An antibody Fv against GLRX1

The most distinctive residue of this site is a cysteine at the tip of a helix, the first of a closely spaced pair in GLRX1, a glutaredoxin from Hepatospora eriocheir. The binder is an antibody Fv that lies along this helix and the strand beside it.

Target sequence: MTDNKEKLEINNESIKDTLVYYKEKLFTKSNKCNTEYYDMIKLKYKDIPTTFIVSKEGCPYCTKTFIIMNSNGIKYKIYDKIKDKEFSDYVKNVTSHHTFPKIFLNKTFIGGHSELTNININDFIK

Starting design: VH: EVKLQESGPSLVKPSQTLSLTCSVTGDPETVHNWSWIRQFPGNRLEYMGFVVYNGNTLYNPSLKSRISITRDTSKNQYYLDLNSVTTEDTAVYYCANFNFDYWGQGTTVTVSS VL: DIELTQSPATLSVTPGNSVSISCRASQSLNSKNLRLQLFWYQQKSHESPRLLIKYGSILESGIPSRFSGSGSGTDFTLSINSVETEDLAVYFCQQGRDLPFTFGGGTKLEIK

This is the structural model for those sequences.
Amino acid sequence: MTDNKEKLEINNESIKDTLVYYKEKLFTKSNKCNTEYYDMIKLKYKDIPTTFIVSKEGCPYCTKTFIIMNSNGIKYKIYDKIKDKEFSDYVKNVTSHHTFPKIFLNKTFIGGHSELTNININDFIK
Amino acid sequence: EVKLQESGPSLVKPSQTLSLTCSVTGDPETVHNWSWIRQFPGNRLEYMGFVVYNGNTLYNPSLKSRISITRDTSKNQYYLDLNSVTTEDTAVYYCANFNFDYWGQGTTVTVSS
Amino acid sequence: DIELTQSPATLSVTPGNSVSISCRASQSLNSKNLRLQLFWYQQKSHESPRLLIKYGSILESGIPSRFSGSGSGTDFTLSINSVETEDLAVYFCQQGRDLPFTFGGGTKLEIK
């Protein structure tokens, strides 16, 4: 009798499995599924921008990510592992991505730095 | 509107450390990286390095262990230290953002005995 | 390091005529995950550099349309159509593909 709650939990697991598959094989094809992660985060955090990075201090790949974003003229907000701990932990749990950075570009969860270097950035620039 | 202002000594003796401050006002939350650039007599520009708001730095290898760029985010200030200067470090020193669309007015530093 | 070679070192031009300034990179500036990292700056006497052209060909906001940029790979051009007296300046190209970022040696535009 709790079909709606169970369907939501099943949908979350299906989204997670889909993103893992696409991350490994068809990264650009997972854009639709990565948008669903953003929508889940937006349910709890209403004021988040569509482009943001969850980072930590002293993280070399975070710095390399900032360089790529700035070099392409992309505006983004930075959330910190420590200063924004509750948000950072929630994004980790929703995406199952445990390393830094965690990159959202125009509502799409890209993954980390290595995934960012493998996409066509122009497909995401408006 | 972002504005940048360099400050520091105009004369430094050889072998000393050159220390400059960049003060930033009007910083939007989306500008995260600050650079130092210098311009030698004869117009040649040299990129020195940058600091991210979180403290990470990348330096021009030509300056190696002589350069340090640091920050104080509570004051919106960014600092350049260049050790063991010689007369060849005489230049106009600029701070700028990463994309170089905001520049300070520059400060002239002369290294002389 | 990526070296940028500008030519000519000096131009002298009568107002109303057009000029082109060349910038040649020692390595291709094409990149898989970056927009073209070639930029042009204008520096007037006693001023800091002013960004004119970004990403090879995109005019910075507030820059007159008589300025344009073109090129790819290793060969780039800044064009000024119908030069005006306020265009007296030194012009620099800059690459942002590889650290350290590097600048061209500059081209001095003189007005006759």
């Amino acid at each position: 009798m709790t079909d709606n709650k169970e369907k939501l939990e099943i949908n979350n697991e299906s989204i997670k499995d889909t993103l893992v598959y696409y991350k490994e094989k068809l990264f650009t094809k997972s854009n639709k599924c990565n948008t669903e992660y953003y929508d889940m985060i937006k349910l709890k955090y209403k004021d988040i921008p569509t482009t943001f990075i969850v980072s930590k201090e002293g993280c070399p790949y975070c710095t390399k990510t900032f360089i790529i974003m700035n070099s392409n003229g992309i505006k983004y907000k930075i959330y910190d592992k420590i200063k924004d701990k509750e948000f950072s932990d929630y994004v980790k749990n929703v995406t199952s991505h445990h390393t830094f950075p965690k990159i959202f570009l125009n509502k799409t969860f890209i993954g980390g730095h290595s995934e960012l270097t493998n996409i066509n950035i122009n497909d995401f620039i408006k | 509107e972002v504005k940048l202002q360099e400050s520091g000594p105009s004369l430094v003796k050889p072998s000393q450390t050159l220390s400059l401050t960049c003060s930033v006002t009007g910083d939007p939350e989306t500008v995260h990286n600050w650079s130092w650039i210098r311009q030698f007599p004869g117009n040649r520009l040299e990129y020195m390095g940058f600091v991210v708001y979180n403290g990470n730095t990348l330096y021009n290898p030509s300056l190696k262990s002589r350069i340090s760029i640091t920050r104080d985010t509570s004051k919106n200030q960014y600092y350049l230290d260049l050790n063991s200067v010689t007369t060849e470090d005489t230049a106009v020193y600029y701070c700028a953002n990463f994309n170089f669309d905001y520049w300070g007015q520059g400060t002239t530093v002369t290294v002389s005995s | 390091d990526i070296e940028l070679t500008q030519s000519p070192a000096t131009l002298s031009v009568t107002p109303g005529n057009s000029v082109s300034i060349s910038c040649r990179a020692s390595q291709s500036l094409n990149s898989k995950n970056l927009r073209l990292q070639l930029f042009w700056y204008q520096q007037k006497s006693h001023e800091s550099p002013r960004l004119l052209i970004k990403y090879g060909s995109i005019l910075e906001s507030g820059i007159p349309s008589r300025f344009s940029g073109s090129g790819s790979g290793t060969d780039f051009t800044l064009s000024i159509n119908s030069v005006e007296t306020e265009d007296l300046a030194v012009y620099f190209c800059q690459q942002g593909r590889d650290l350290p970022f590097t600048f061209g040696g500059g081209t001095k535009l003189e007005i006759k």

Numbering runs sequentially along each chain and follows no antibody scheme. Binder residues carry H: for the heavy chain or L: for the light chain, and residues without a prefix belong to the target. Nothing here is measured: every structure is modelled, and every effect on binding is a computed prediction.

That cysteine is C59. At the start, H:N56 hydrogen-bonds to its backbone, while H:F50, H:V52 and H:F98 cover the helix face formed by T63, F66, I67 and N70. H:H32 holds the backbone of Y76, and the light chain gathers around S71, N72 and G73. Each candidate is made from the running best, initially the starting design, and compared with it.

1. L:I58T changes a CDR-L2 isoleucine that has no steady contact with the target. The candidate scores about level with the starting design and is not kept. Threonine makes no steady contact either, so the position probably matters little, although L:N33 leaves T117 and L:Y55 loses its hydrogen bond to the S71 backbone.

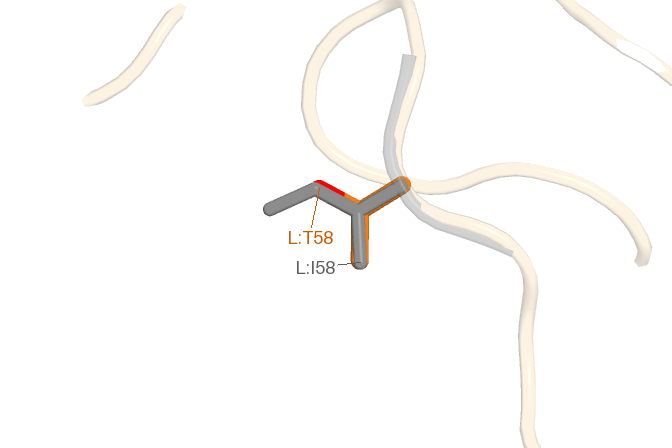
L:I58T, with the old side chain in gray and the new one in orange; target residues, blue in these close-ups, are too distant to be drawn here. Here and below, any dashes link polar atoms that lie close in one sampled model; only those that persist from model to model count as bonds in the text.

2. H:F98L replaces the CDR-H3 phenylalanine that rests against I67 and N70. This scores below the starting design and is dropped. The model cannot place the complex with confidence, so there are no new contacts to read. Leucine is still hydrophobic, which suggests that this part of the helix needs the size or flat face of the ring.

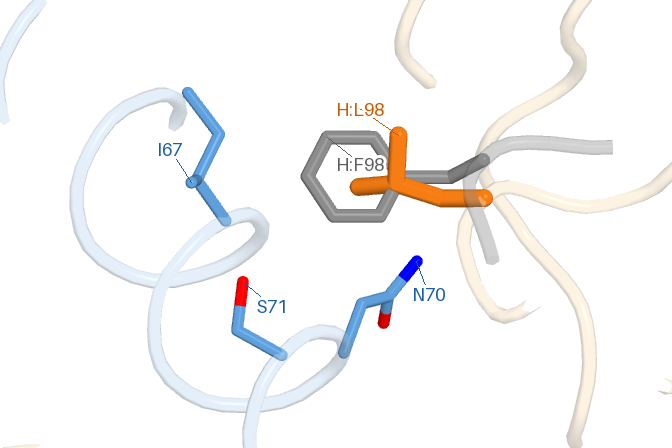
H:F98L beside I67, N70 and S71.

3. H:L58Y, H:D101E and L:L99F arrive together. The two leucines, in CDR-H2 and CDR-L3, only graze I67, and the CDR-H3 aspartate has no steady partner. Scoring above the starting design, the trio becomes the running best. H:Y58 lies against T63 and I67, and H:E101, one methylene longer than aspartate, forms a salt bridge with K75. L:F99 finds no steady contact. Better coverage of the helix and the new charge pair are both plausible causes, but this candidate cannot separate them.

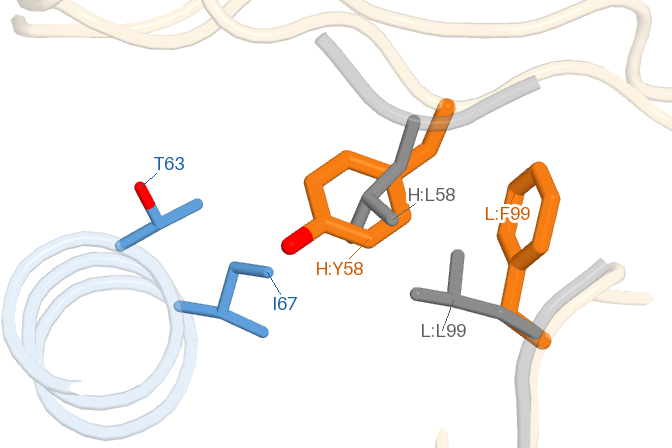
H:L58Y and L:L99F, with T63 and I67.

4. L:L34F enlarges a CDR-L1 leucine that sits against I68. The result scores below the running best and is set aside. The ring touches I68, N72 and I121, but the pose shifts: L:N33 loses its backbone hydrogen bond to N72 and moves toward T117, I119 and N120, while L:K32 leaves N118 and I119. In this pose, the extra bulk seems to displace the loop without improving its fit.

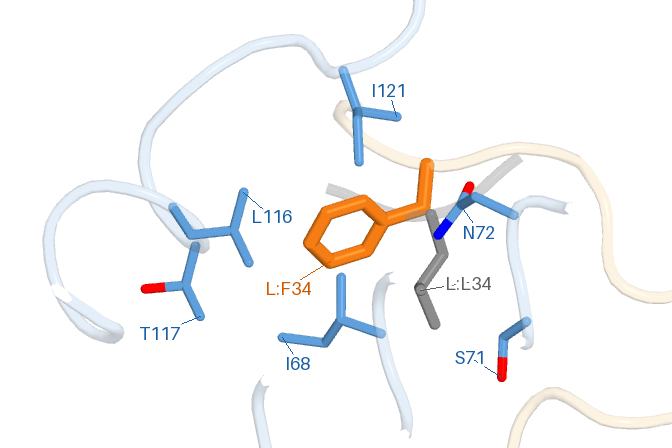
L:L34F among I68, S71, N72 and I121.

5. H:Y58L turns the tyrosine on T63 and I67 back into leucine. It scores below the running best, so tyrosine stays. As before, leucine only brushes I67. Because this reversion stands alone, it shows that the tyrosine contributes in its own right, probably by covering surface that leucine cannot reach.

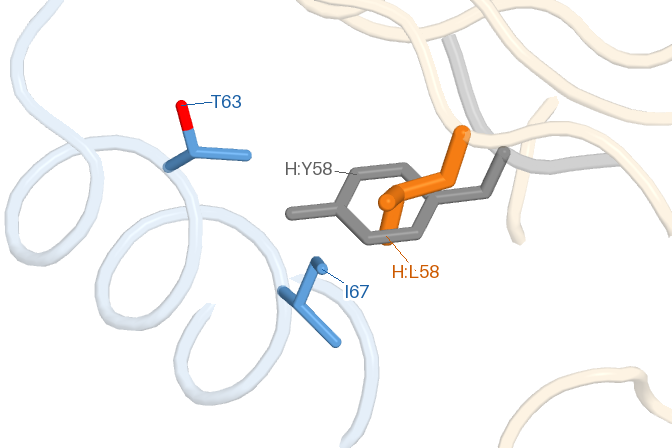
H:Y58L next to T63 and I67.

6. H:E29T shortens and neutralizes a CDR-H1 glutamate in slight contact with Y76 and K77. The candidate falls below the running best and is discarded. Threonine retains only the glancing contact with Y76. Elsewhere, H:Y53 leaves F66, H:F98 leaves S71, and H:N54 loses a hydrogen bond to T63. An acid near K77 may be useful even without a steady salt bridge.

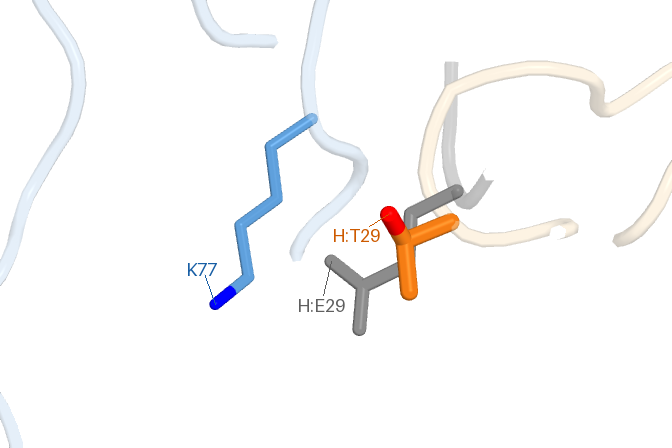
H:E29T near K77.

7. H:V52A trims a CDR-H2 valine that presses on T63. It scores above the running best and takes its place. Alanine only skims T63 and F66, but the surrounding contacts rearrange. H:F50 gains T63, H:N33 hydrogen-bonds to Y76, and H:E29 forms a salt bridge with K77, while H:Y53 leaves F66 and H:Y58 leaves T63 and I67. The likely benefit is indirect, with a smaller side chain letting the heavy-chain loops settle differently against the target.

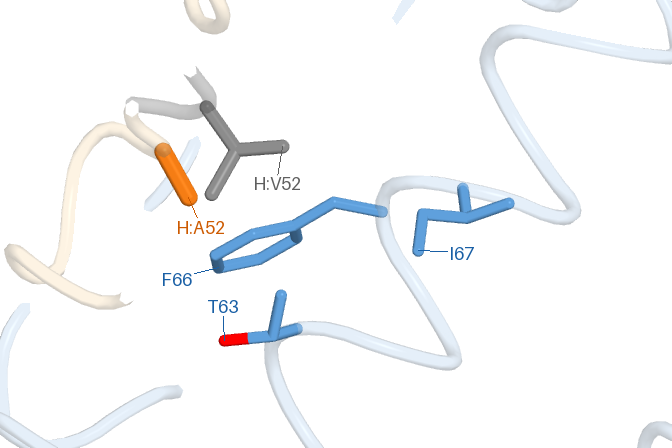
H:V52A facing T63, F66 and I67.

8. H:F98N puts a small amide in place of the ring on I67 and N70. This scores far below the running best and is rejected. Again, no reliable pose emerges. Leucine gives up the ring, and asparagine gives up the hydrophobic character as well, so the two results together suggest that a large nonpolar side chain here anchors the interface.

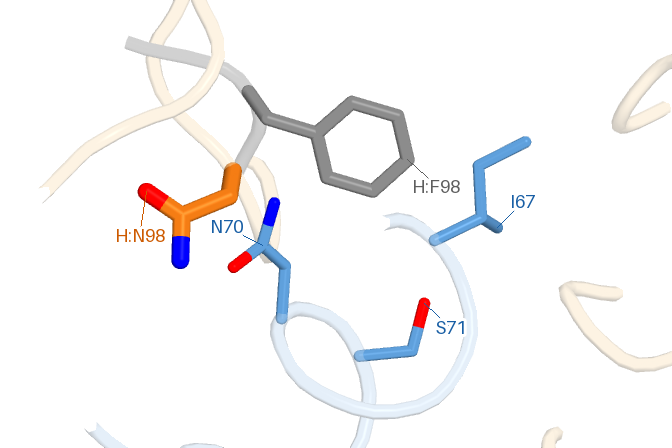
H:F98N with I67, N70 and S71.

9. H:T30Y is paired with L:L34F. The CDR-H1 threonine grazes Y76, and the leucine now makes only light contact with I68, S71 and N72. The pair scores above the running best, and both mutations are carried forward. H:Y30 stretches along K75, Y76 and K77, where a ring can rest on the aliphatic stems of the lysines. The pose shifts, and L:F34 lands on a different helix, against L19, Y22 and K23. The heavy chain reaches that helix too: H:F50 meets I15, and H:Y58 and the backbone of H:Y59 meet N12. L:N33 and L:R35 give up their backbone hydrogen bonds to N72. The broader footprint may explain the gain, though neither mutation can be credited alone from this comparison.

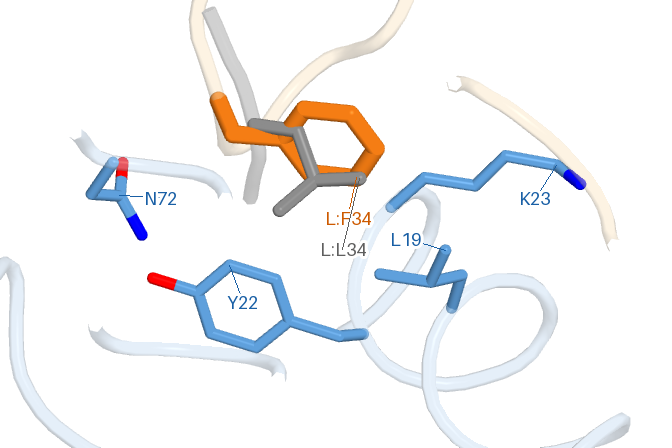
L:L34F with L19, Y22, K23 and N72, the old binder laid onto the new pose.

10. H:N33L exchanges a CDR-H1 asparagine, hydrogen-bonded to Y76, for a nonpolar residue of similar size. The candidate scores above the running best and replaces it. Leucine settles against F66, and H:Y53 gains contact with F66 and a hydrogen bond to S55. H:N54 leaves F66 and L:F34 leaves L19. Covering the target's aromatic ring with hydrocarbon appears to be worth more than the lost hydrogen bond.

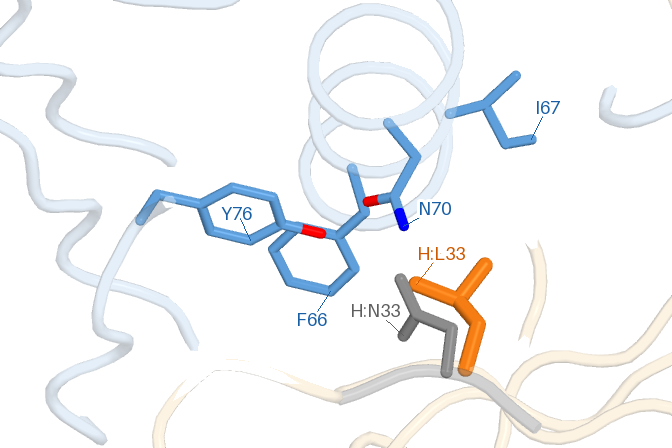
H:N33L amid F66, I67, N70 and Y76.

11. H:H32V comes with L:D98E. The CDR-H1 histidine hydrogen-bonds to the Y76 backbone and lies on Y76 and I78, and the CDR-L3 aspartate forms a salt bridge with K23. Together they score below the running best, and neither is kept. Valine touches F66, Y76 and I78, but its side chain cannot make the hydrogen bond. Glutamate keeps the charge yet loses K23, only brushing K16. The salt bridge between H:E29 and K77 also goes. The lost polar contacts probably account for the drop, but either mutation could be responsible.

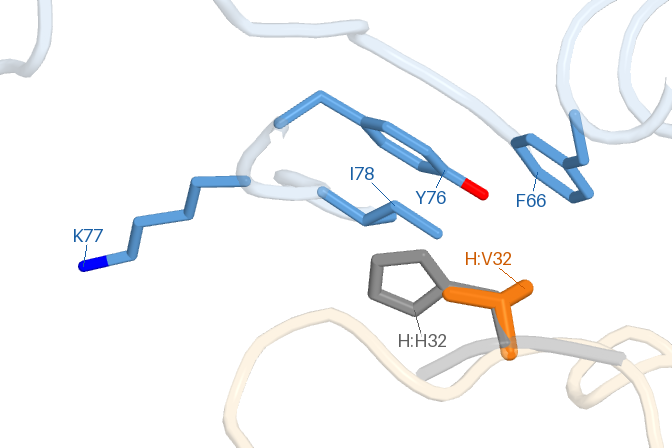
H:H32V with F66, Y76, K77 and I78.

12. H:N54Q is combined with L:D98S. The CDR-H2 asparagine lies against E57 and hydrogen-bonds to T63 and the C59 backbone, while its own backbone pairs with that of G58. The aspartate is again the partner of K23. This combination scores below the running best and is dropped. Glutamine preserves those contacts and adds K56, whereas serine touches nothing steadily. The pose shifts, H:N56 loses its hydrogen bond to T63, and the light chain regains I68, S71 and N72. Both changes at L:D98 break the K23 salt bridge and accompany a decline, which hints at its value, but neither is tested alone.

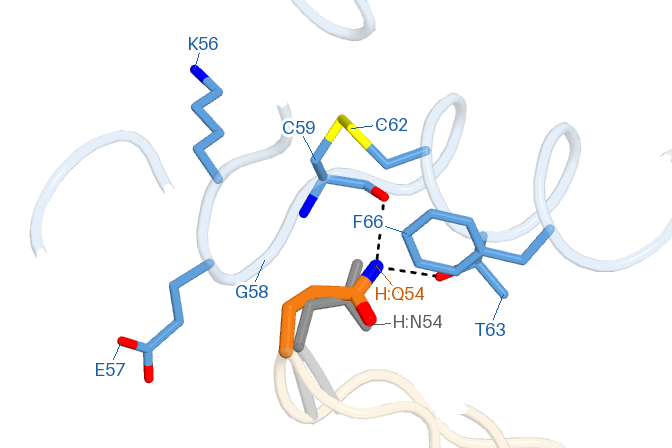
H:N54Q beside E57, G58, C59 and T63.

13. L:G96L adds a side chain to a CDR-L3 glycine that just reaches L19. The mutant scores far below the running best and is discarded. Leucine gains only a faint contact with S71, and the pose shifts. H:F50 loses I15, H:Y59 loses L8 and N12, and L:N33 moves to I119, N120 and I121. Glycine may provide room or a backbone shape that the loop needs in this pose.

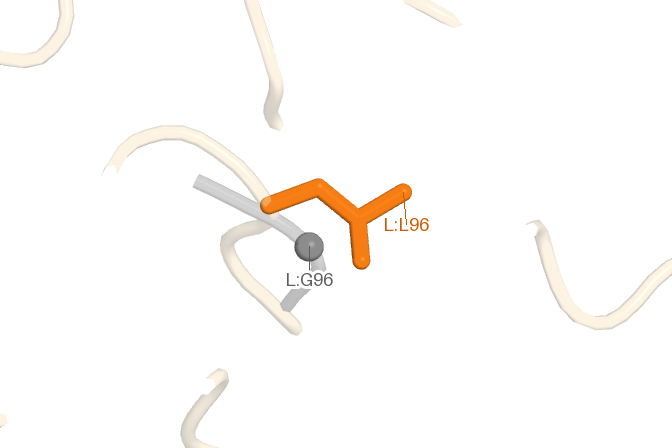
L:G96L, with no target residue near enough to be drawn.

14. L:F34L restores leucine where the ring now lies on Y22 and K23. The candidate scores about the same as the running best, so phenylalanine remains. Leucine covers L19, Y22 and K23, and L:N33 gains a backbone hydrogen bond with K23, although heavy-chain contacts with L8, N12 and I15 are lost. Either hydrophobic residue seems to serve on this helix. That makes H:Y30 the likelier source of the gain in candidate 9.

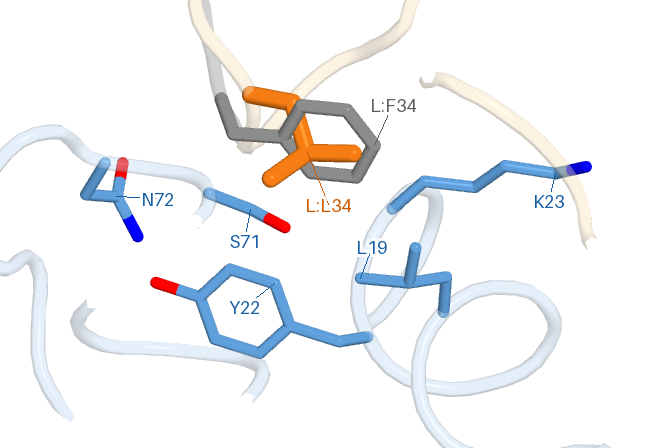
L:F34L against L19, Y22 and K23.

15. H:N54W places a large ring system where asparagine touches E57 and hydrogen-bonds to G58, C59 and T63. It scores far below the running best and is not retained. Tryptophan hydrogen-bonds to S55 and contacts K56, E57, F66 and D80, but all the original hydrogen bonds at this position disappear. The pose shifts, and H:Y53 loses S55 and F66. The tip of the helix appears to suit a compact polar group, and added bulk probably crowds out the neighbouring tyrosine.

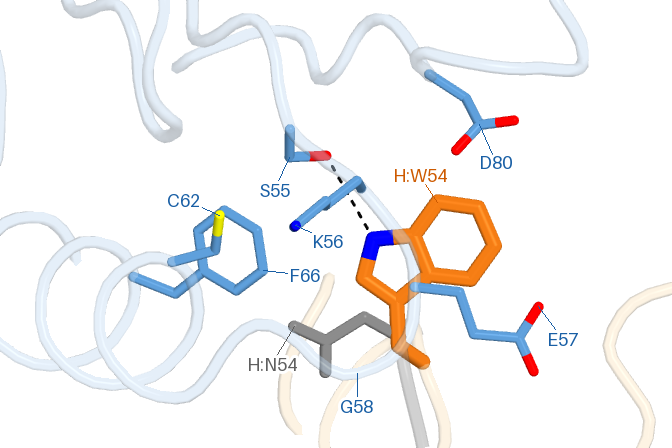
H:N54W among S55, K56, E57, F66 and D80.

16. H:T57F accompanies L:F101G. The CDR-H2 threonine lightly touches L8, N11, N12 and I15, and the CDR-L3 phenylalanine rests on L19. The pair lands far below the running best and is rejected. H:F57 contacts L8, but H:Y59 loses both L8 and its backbone hydrogen bond to N12. L:G101 makes no steady contact, and L:R97 leaves K23. Crowding at one position or a cavity at the other could loosen the hold on this helix, and the two effects cannot be told apart.

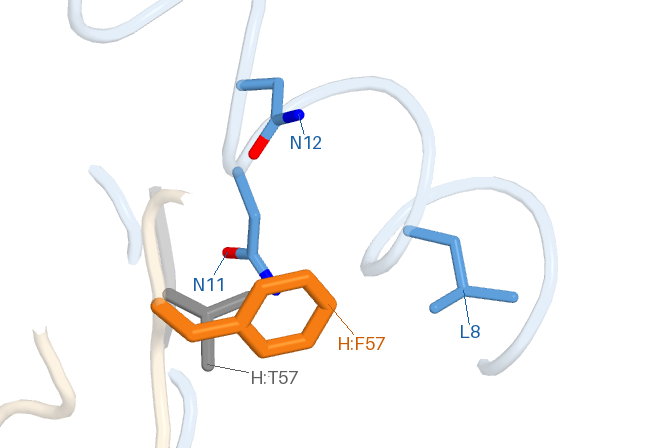
H:T57F near L8, N11 and N12.

17. L:K32W replaces a CDR-L1 lysine whose backbone hydrogen-bonds to that of K23. The candidate scores below the running best and is set aside. Tryptophan reaches F27, N118, I119 and N120, with a backbone hydrogen bond to N120, and L:N33 gains bonds to the backbones of T117 and I121. However, the K23 bond is gone, H:E29 loses its salt bridge with K77, and H:Y53 leaves S55. The ring seems to draw the loop onto another patch at the expense of contacts across the interface.

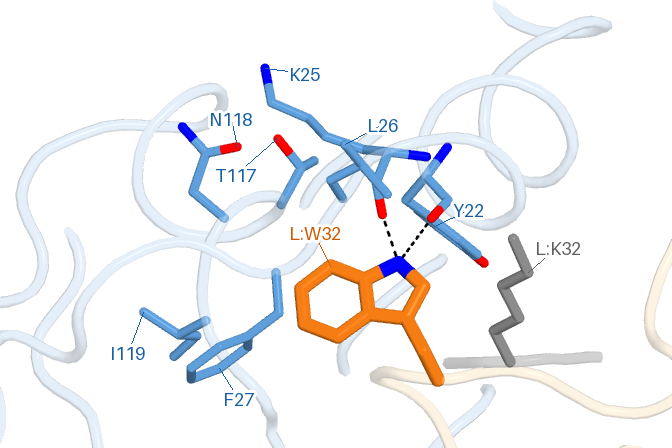
L:K32W with Y22, F27, N118 and I119.

The best design overall is candidate 10, which scores far above the starting design and has a confidently predicted interface. It carries H:T30Y, H:N33L, H:V52A, H:L58Y, H:D101E, L:L34F and L:L99F.

Final design: VH: EVKLQESGPSLVKPSQTLSLTCSVTGDPEYVHLWSWIRQFPGNRLEYMGFVAYNGNTYYNPSLKSRISITRDTSKNQYYLDLNSVTTEDTAVYYCANFNFEYWGQGTTVTVSS VL: DIELTQSPATLSVTPGNSVSISCRASQSLNSKNFRLQLFWYQQKSHESPRLLIKYGSILESGIPSRFSGSGSGTDFTLSINSVETEDLAVYFCQQGRDFPFTFGGGTKLEIK

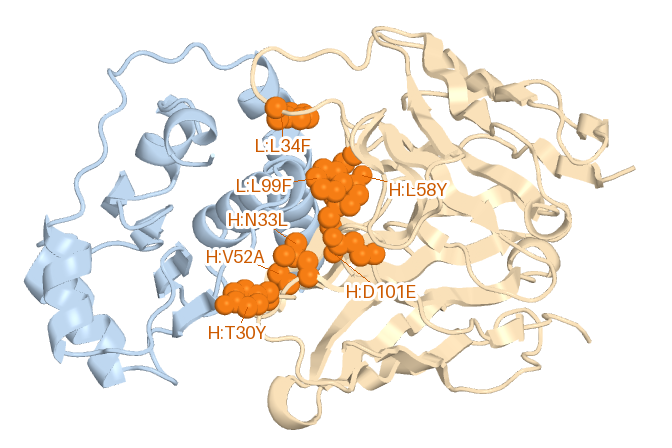
The final complex, with the target in pale blue, the binder in pale orange and the side chains that differ from the start as orange spheres.

The predictions favor a hydrophobic centre over F66, I67 and N70: an aromatic ring at H:98, leucine at H:33, and a small residue at H:52, with H:F50 and H:Y53 adding cover. At the tip of that helix they favor a compact amide at H:54, bonded to G58, C59 and T63. Along K75 to I78, the preferred arrangement is tyrosine at H:30 and histidine at H:32, with glutamates at H:29 and H:101 pairing with K77 and K75. The evidence for H:H32 and H:E101 comes only from combined mutations.

On the other helix, the favored design places H:Y58 against N12, I15 and K16, and L:F99 and L:F101 on L19. Either leucine or phenylalanine serves at L:34, and aspartate at L:98 pairs with K23. The predictions argue against removing the ring at H:98, adding bulk at H:54, L:96 or L:32, and trading established hydrogen bonds and salt bridges for contacts at the edge of the site.